User: The target is a WD40 repeat domain-containing protein from Actinomycetes, possibly a single domain of it, and the binder is a nanobody.

Target sequence: DNTRILTGSNDNTARIWDATTGQPIHQLTGHTGWVRSVAWSPDNTRILTGSNDNTARIWDATTRKLLRRLPRSASTVNALTWSPDNTRILTGSNDNTARIWDATTGQPIHQLTGHT

Starting nanobody: QVQLVETGGGLVQAGGSLRLSCAASGRTLSTLIMAWFRQAPGTEREFVALIFISGNAIYADSVKGRFVISRDNDKNMAYLQMNSLKSEDTAIYYCGAVVRGGSITFGDPGDYDYWGQGTQVTVSS

Predicted complex (target, then binder):
Amino acid sequence: DNTRILTGSNDNTARIWDATTGQPIHQLTGHTGWVRSVAWSPDNTRILTGSNDNTARIWDATTRKLLRRLPRSASTVNALTWSPDNTRILTGSNDNTARIWDATTGQPIHQLTGHT
Amino acid sequence: QVQLVETGGGLVQAGGSLRLSCAASGRTLSTLIMAWFRQAPGTEREFVALIFISGNAIYADSVKGRFVISRDNDKNMAYLQMNSLKSEDTAIYYCGAVVRGGSITFGDPGDYDYWGQGTQVTVSS
């Protein structure tokens, strides 16, 4: 039973660490801005990243390959969550927009706008 | 089954230092990943630092170079040494711990199993 820790970084990467040893195991590269928000899928098979480059990306947790790049938002993607059944993702950005996406296809399902 | 108690908070002048302590009971620290979070009024609880069981550490960018997290497993204590304090460091500081295996997002308070009640740090200008 291995504990893994997922981090985002101002070096534009997300990293996976062995939680016992503190040694880095894997690095996710491709973002062109700080990775501000990261999340494991509930089944631990995928990783979701949000960045100052205004994109969210979905990665295969085992192969570390990019699976989807979600359409670019107007500003930093700073909030990320998966639905418990692994089928949906929610993204939030600094422009007070939240969006719900199909986690397999990357297609938008719903947009919620905030105020202020 | 794990209880965490923070101590060491208080009022300090900007540029000063404080050392926070987190005493654990109910389980030895040698099996726990420990972290500090902080919460200023009107904000969400934010990550400050995490220390792996091995002693290696990860820091939030805002505190890197100023704060040092450490652990003393024999005393069942974790610490946060806070140097070069700024007014924006004013917050309630919480010690958190993770026991379970699995995949953990470092900055997500919901991934931590146990929390202390917090200790207030106030940095005056």

Where do they meet?

Reply: The site covers the target's strand from R4 to G8, the stretch from W17 to Q23, and the strand from V38 to W40. The nanobody's CDR3 pairs backbone to backbone with target R4 and L6, while CDR2 lies over target I5, W17 and the loop after it. Numbering is sequential along each chain, without an antibody scheme. All structures and outcomes here are computed predictions, plausible but untested by experiment.

User: What does I33V in CDR1 do?

Reply: This mutant ranks better than the start and becomes the best design so far. Isoleucine rests against target I5 and A19, whereas the shorter valine only grazes A19. Binder I53 gains a backbone hydrogen bond with A19, while binder D61 stops packing against target N10. The smaller side chain may let CDR2 settle closer.

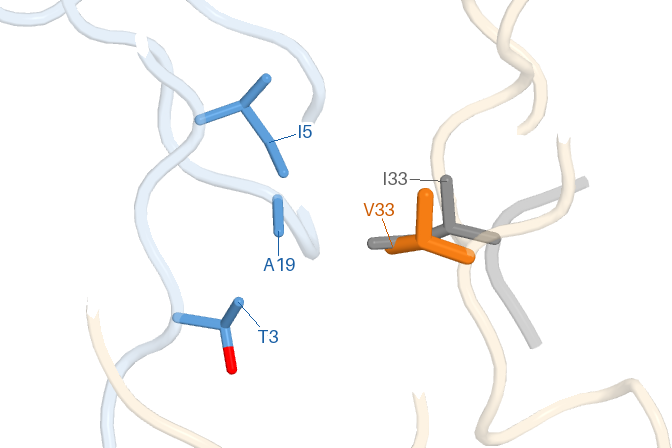
I33V near target T3, I5 and A19, with the old side chain gray, the new one orange and target residues blue. Here and below, any dashes link polar atoms that lie close in one sampled model; the text follows the consensus of the predictions, so the two can differ.

User: And G102S in CDR3?

Reply: Predicted affinity decreases, so glycine stays. Both residues make the same backbone hydrogen bond with target R4, and the contacts do not explain the difference.

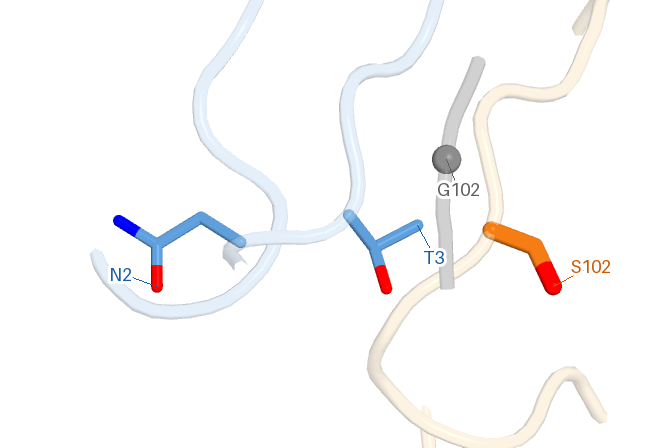
G102S beside target N2 and T3.

User: What about its neighbor, with S103R?

Reply: The replacement is predicted to be beneficial and is carried forward. Serine lies against target W40 and N44. Arginine keeps those contacts, leans on target R4 and hydrogen-bonds to the backbone of target N2. Binder F106 also picks up target V38. The added reach seems to outweigh having a positive charge near R4.

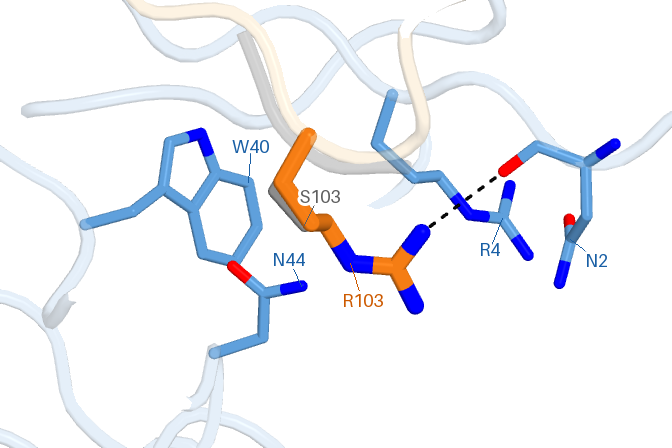
S103R with target N2, R4, W40 and N44.

User: How does R103E compare?

Reply: It ranks far worse, and arginine is kept. Glutamate forms a salt bridge with target R4 and a hydrogen bond to N44, and still touches W40. However, the bond to target N2 disappears, and binder V33 loses target A19. Complementary charge apparently cannot make up for what arginine provides.

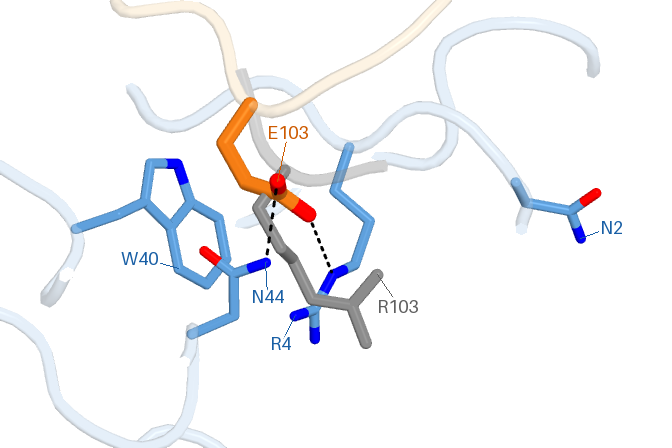
R103E with target N2, R4, W40 and N44.

User: What happens with F52E in CDR2?

Reply: This mutant is predicted to bind much more weakly. Phenylalanine covers a largely nonpolar patch formed by target I5, W17, A19 and G22. With glutamate, the nanobody cannot be placed reliably, possibly because burying a charge there is costly.

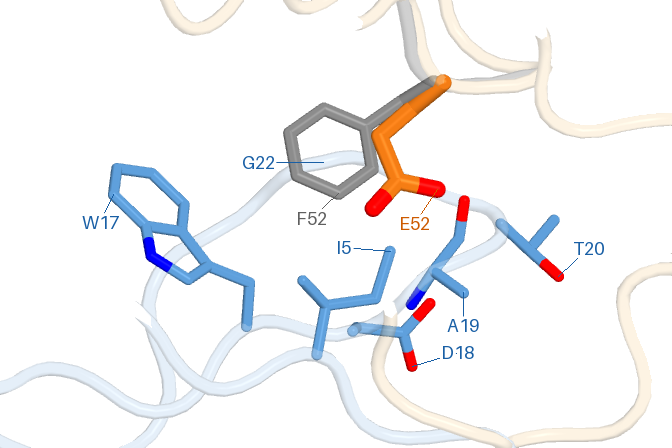
F52E overlaid on the earlier pose, near target I5, W17, A19 and G22.

User: And I104N in CDR3?

Reply: Predicted affinity decreases sharply. Isoleucine sits against target I5 while its backbone bonds to R4, L6 and W40. The mutant has no dependable binding geometry to inspect, but a polar amide probably suits I5 poorly and may unsettle the strand pairing.

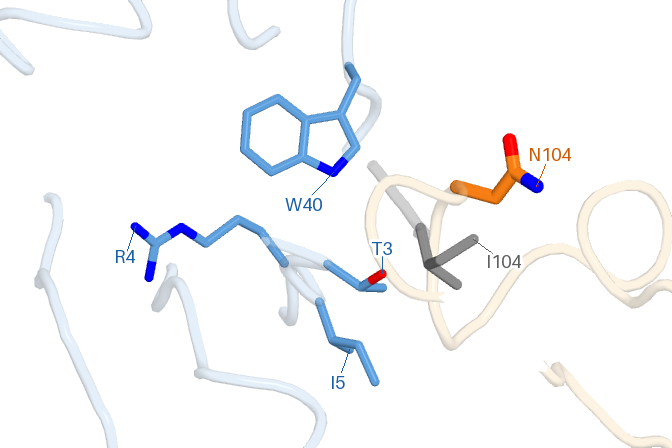
I104N overlaid on the earlier pose, near target R4, I5 and W40.

User: What does F106D do in the same loop?

Reply: It ranks worse than the best design so far. Aspartate preserves the backbone bond with target L6 and the contact with T7, but lacks the ring's contact with V38. Losing that nonpolar packing is a likely cause.

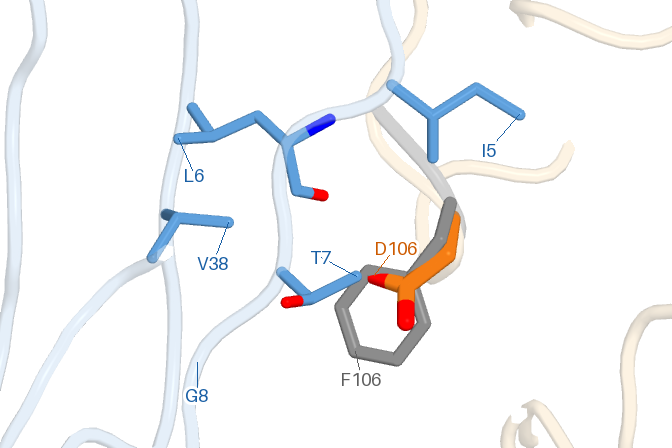
F106D with target L6, T7 and V38.

User: Suppose F52N, G102E, I104L and T105F are made together?

Reply: The combination is predicted to be strongly deleterious, and none of it is kept. In the best design so far, binder F52 and I104 share target I5, G102 pairs with target R4, and T105 touches target V38. No trustworthy complex emerges for the mutant, and no single replacement can be assigned the blame.

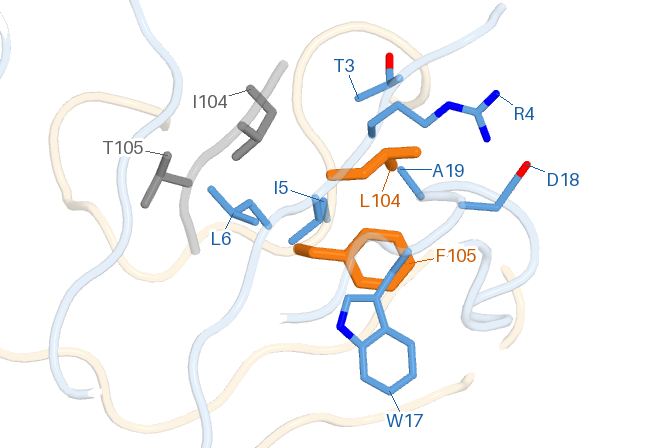
I104L and T105F overlaid on the earlier pose, near target R4, I5, L6 and W17.

User: What about F52T alone?

Reply: It ranks far worse. The ring's contacts with target I5, W17, A19 and G22 give way to an uncertain placement of the whole nanobody. Threonine is uncharged, but presumably too small and polar to cover this patch.

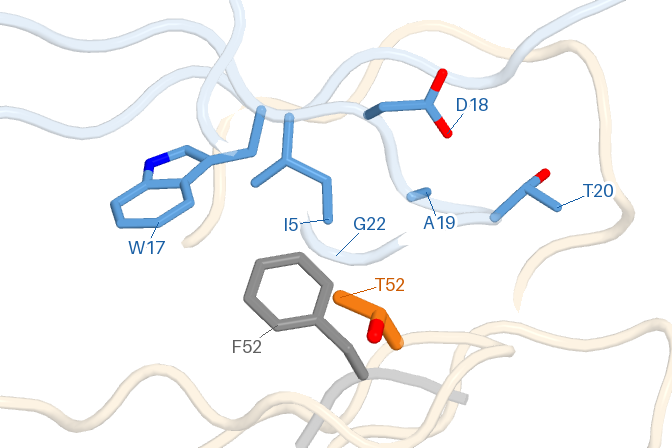
F52T with target I5, W17, A19 and G22.

User: How does R103V fare?

Reply: The mutant is predicted to bind more weakly. Valine retains target W40 and N44, but gives up the packing against R4 and the bond to N2. Binder R100 gains a backbone hydrogen bond to target T3, which seemingly does not compensate for the lost reach.

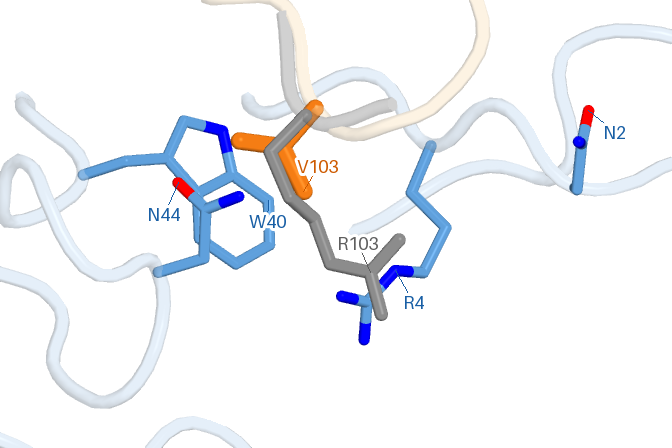
R103V with target N2, R4, W40 and N44.

User: And F52Y?

Reply: A large decrease in predicted affinity follows. Tyrosine only adds a hydroxyl to the ring that lies against target I5 and W17, yet the binding mode becomes uncertain. The patch may lack room or a partner for that group, though there are no new contacts to confirm this.

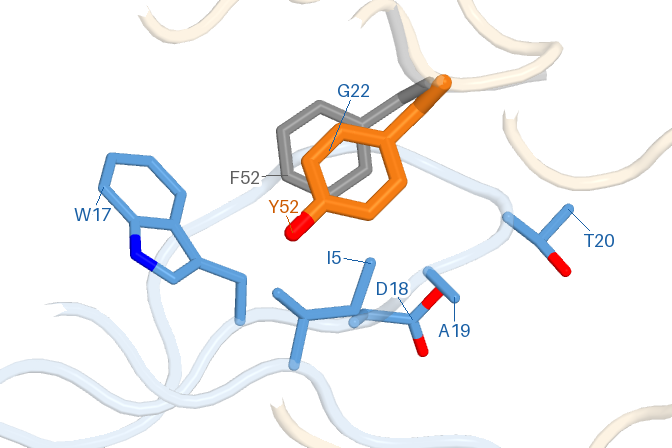
F52Y overlaid on the earlier pose, near target I5, W17, A19 and G22.

User: What does F52A give?

Reply: It ranks far worse, so F52 stays. Alanine loses target I5 and W17 and merely brushes A19 through G22. Nearby contacts shift: binder I58 reaches target I5, and binder S54 and D61 gain bonds to the backbone of target T20 and N10. Meanwhile, binder V33, N56 and R103 lose their links to target A19, G22 and N2, respectively. The ring appears both to fill the patch and to position its neighbors.

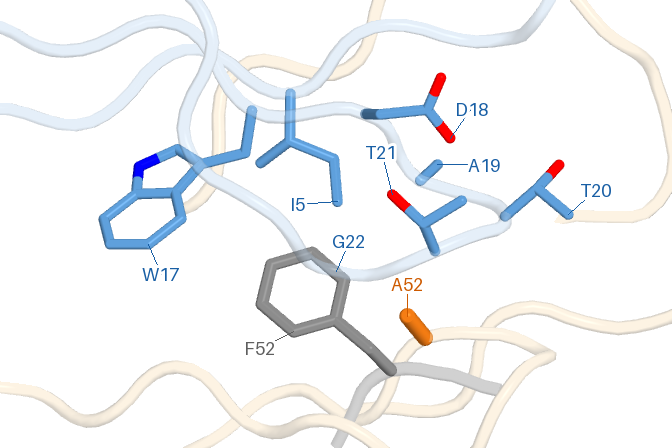
F52A with target I5, W17 and A19 through G22.

User: What about L50N, also in CDR2?

Reply: This replacement is predicted to be highly deleterious. Leucine touches target I5, and with asparagine no reliable arrangement is found. A polar group may be unwelcome at this nonpolar edge, or may disturb the nanobody's own packing.

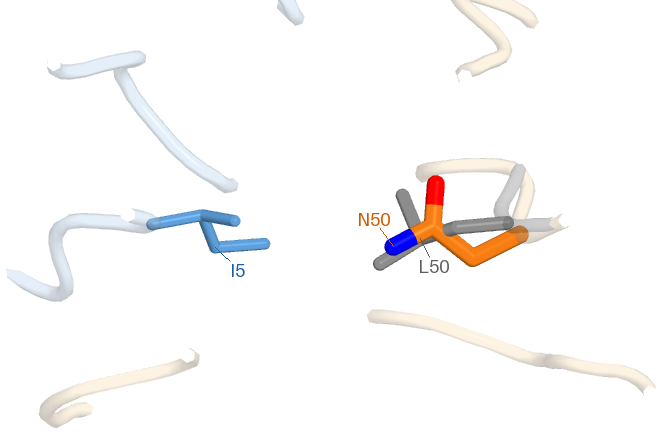
L50N overlaid on the earlier pose, near target I5.

User: And S54N in that loop?

Reply: Predicted affinity increases, making this the best design so far. Serine bonds to the backbone of target T20 and T21 and rests on T21. Asparagine bonds to the backbone of T21 and G22 and lies against both, so its longer amide may fit this loop better. Elsewhere, binder D61 gains target W34, while binder L50 and I53 lose their packing with target I5 and T20.

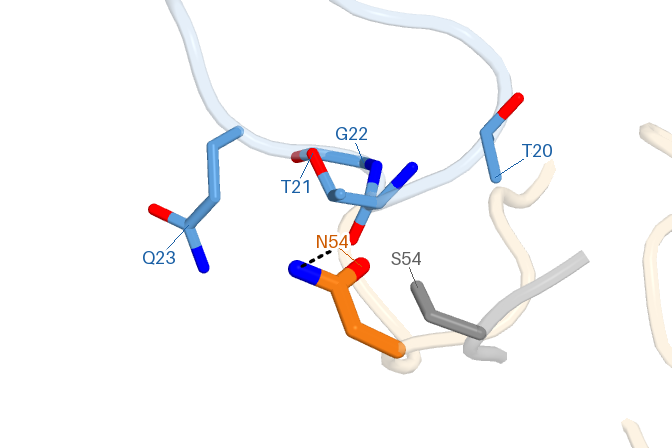
S54N with target T20, T21, G22 and Q23.

User: With N54 in place, what does the reversion R103S do?

Reply: It ranks far worse, so R103 remains. Serine hydrogen-bonds to target R4 and keeps W40 and N44, but loses N2. Distant contacts change too: binder L50 and I53 regain their packing, while binder N54 loses target G22 and D61 loses target W34. Position 103 may therefore influence how the entire nanobody sits.

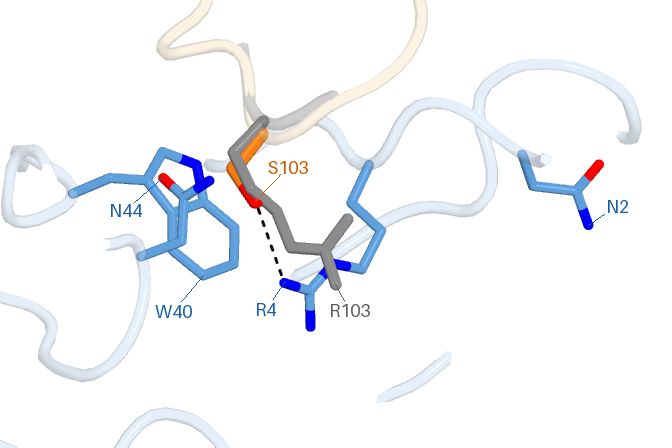
R103S with target N2, R4, W40 and N44.

User: How about F106H?

Reply: Much weaker binding is predicted, and phenylalanine is retained. Like aspartate, histidine holds on to target L6 and T7 but misses V38. Hydrogen bonds from binder N54 to target G22 and from binder G102 to target T3 also go, although binder I53 regains target T20. A smaller, more polar ring seems a poor substitute.

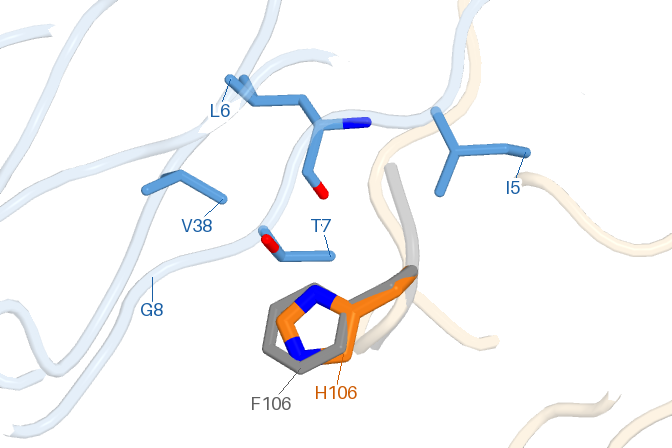
F106H with target L6, T7 and V38.

User: Suppose I53R, I104V, T105D and D111S are made together?

Reply: This mutant is predicted to bind more tightly, and all four replacements are kept. V104 preserves isoleucine's backbone bonds and its contact with target I5. D105 trades threonine's contact with target V38 for packing against A39 and a hydrogen bond to the backbone of W40. R53 has no lasting contact where isoleucine touched target T21, and position 111 has none before or after. Binder F106 now also lies against target L6 and G8, while binder G102 loses its bond to target T3. Since the replacements come together, none can be credited individually.

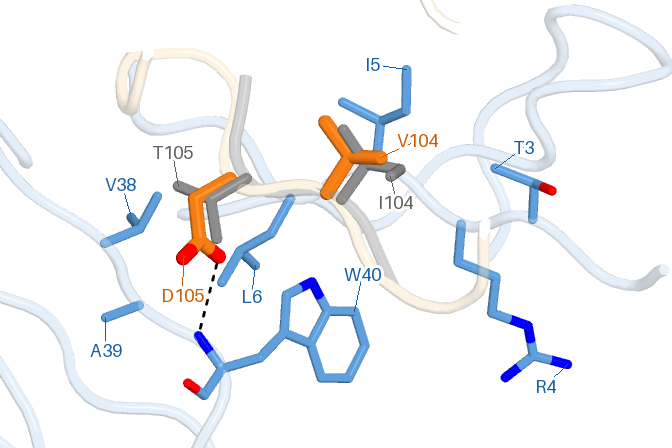
I104V and T105D with target I5, V38, A39 and W40.

User: Which design is best overall?

Reply: That last mutant, which ranks far better than the start and has a confidently predicted interface. It carries I33V, I53R, S54N, S103R, I104V, T105D and D111S.

Final sequence: QVQLVETGGGLVQAGGSLRLSCAASGRTLSTLVMAWFRQAPGTEREFVALIFRNGNAIYADSVKGRFVISRDNDKNMAYLQMNSLKSEDTAIYYCGAVVRGGRVDFGDPGSYDYWGQGTQVTVSS

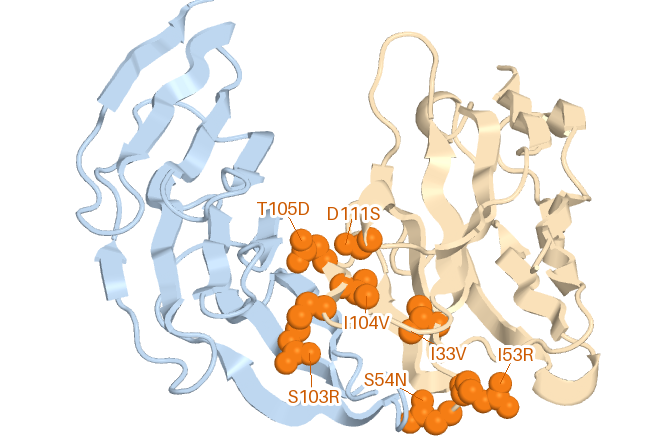
The final complex, with the target pale blue, the binder pale orange and side chains that differ from the start as orange spheres.

User: What does this target want from a binder?

Reply: The predictions favor a CDR3 whose backbone at 102, 104 and 106 pairs with target R4 and L6. Along it, they prefer glycine at 102, a long arginine at 103 reaching target N2, a branched nonpolar isoleucine or valine at 104, and phenylalanine at 106 spanning target T7 and V38. Aspartate at 105 fits, though it is seen only in combination.

Outside CDR3, they favor phenylalanine at 52 over target I5, W17 and A19, supported by leucine at 50, a compact valine at 33, and asparagine at 54 bonding to the backbone of target T21 and G22.

They disfavor the polar replacements tried at binder positions 50, 104 and 106, serine at 102, and shorter residues at 103, even one that forms a salt bridge. At 52, they strongly disfavor every alternative tried, including tyrosine.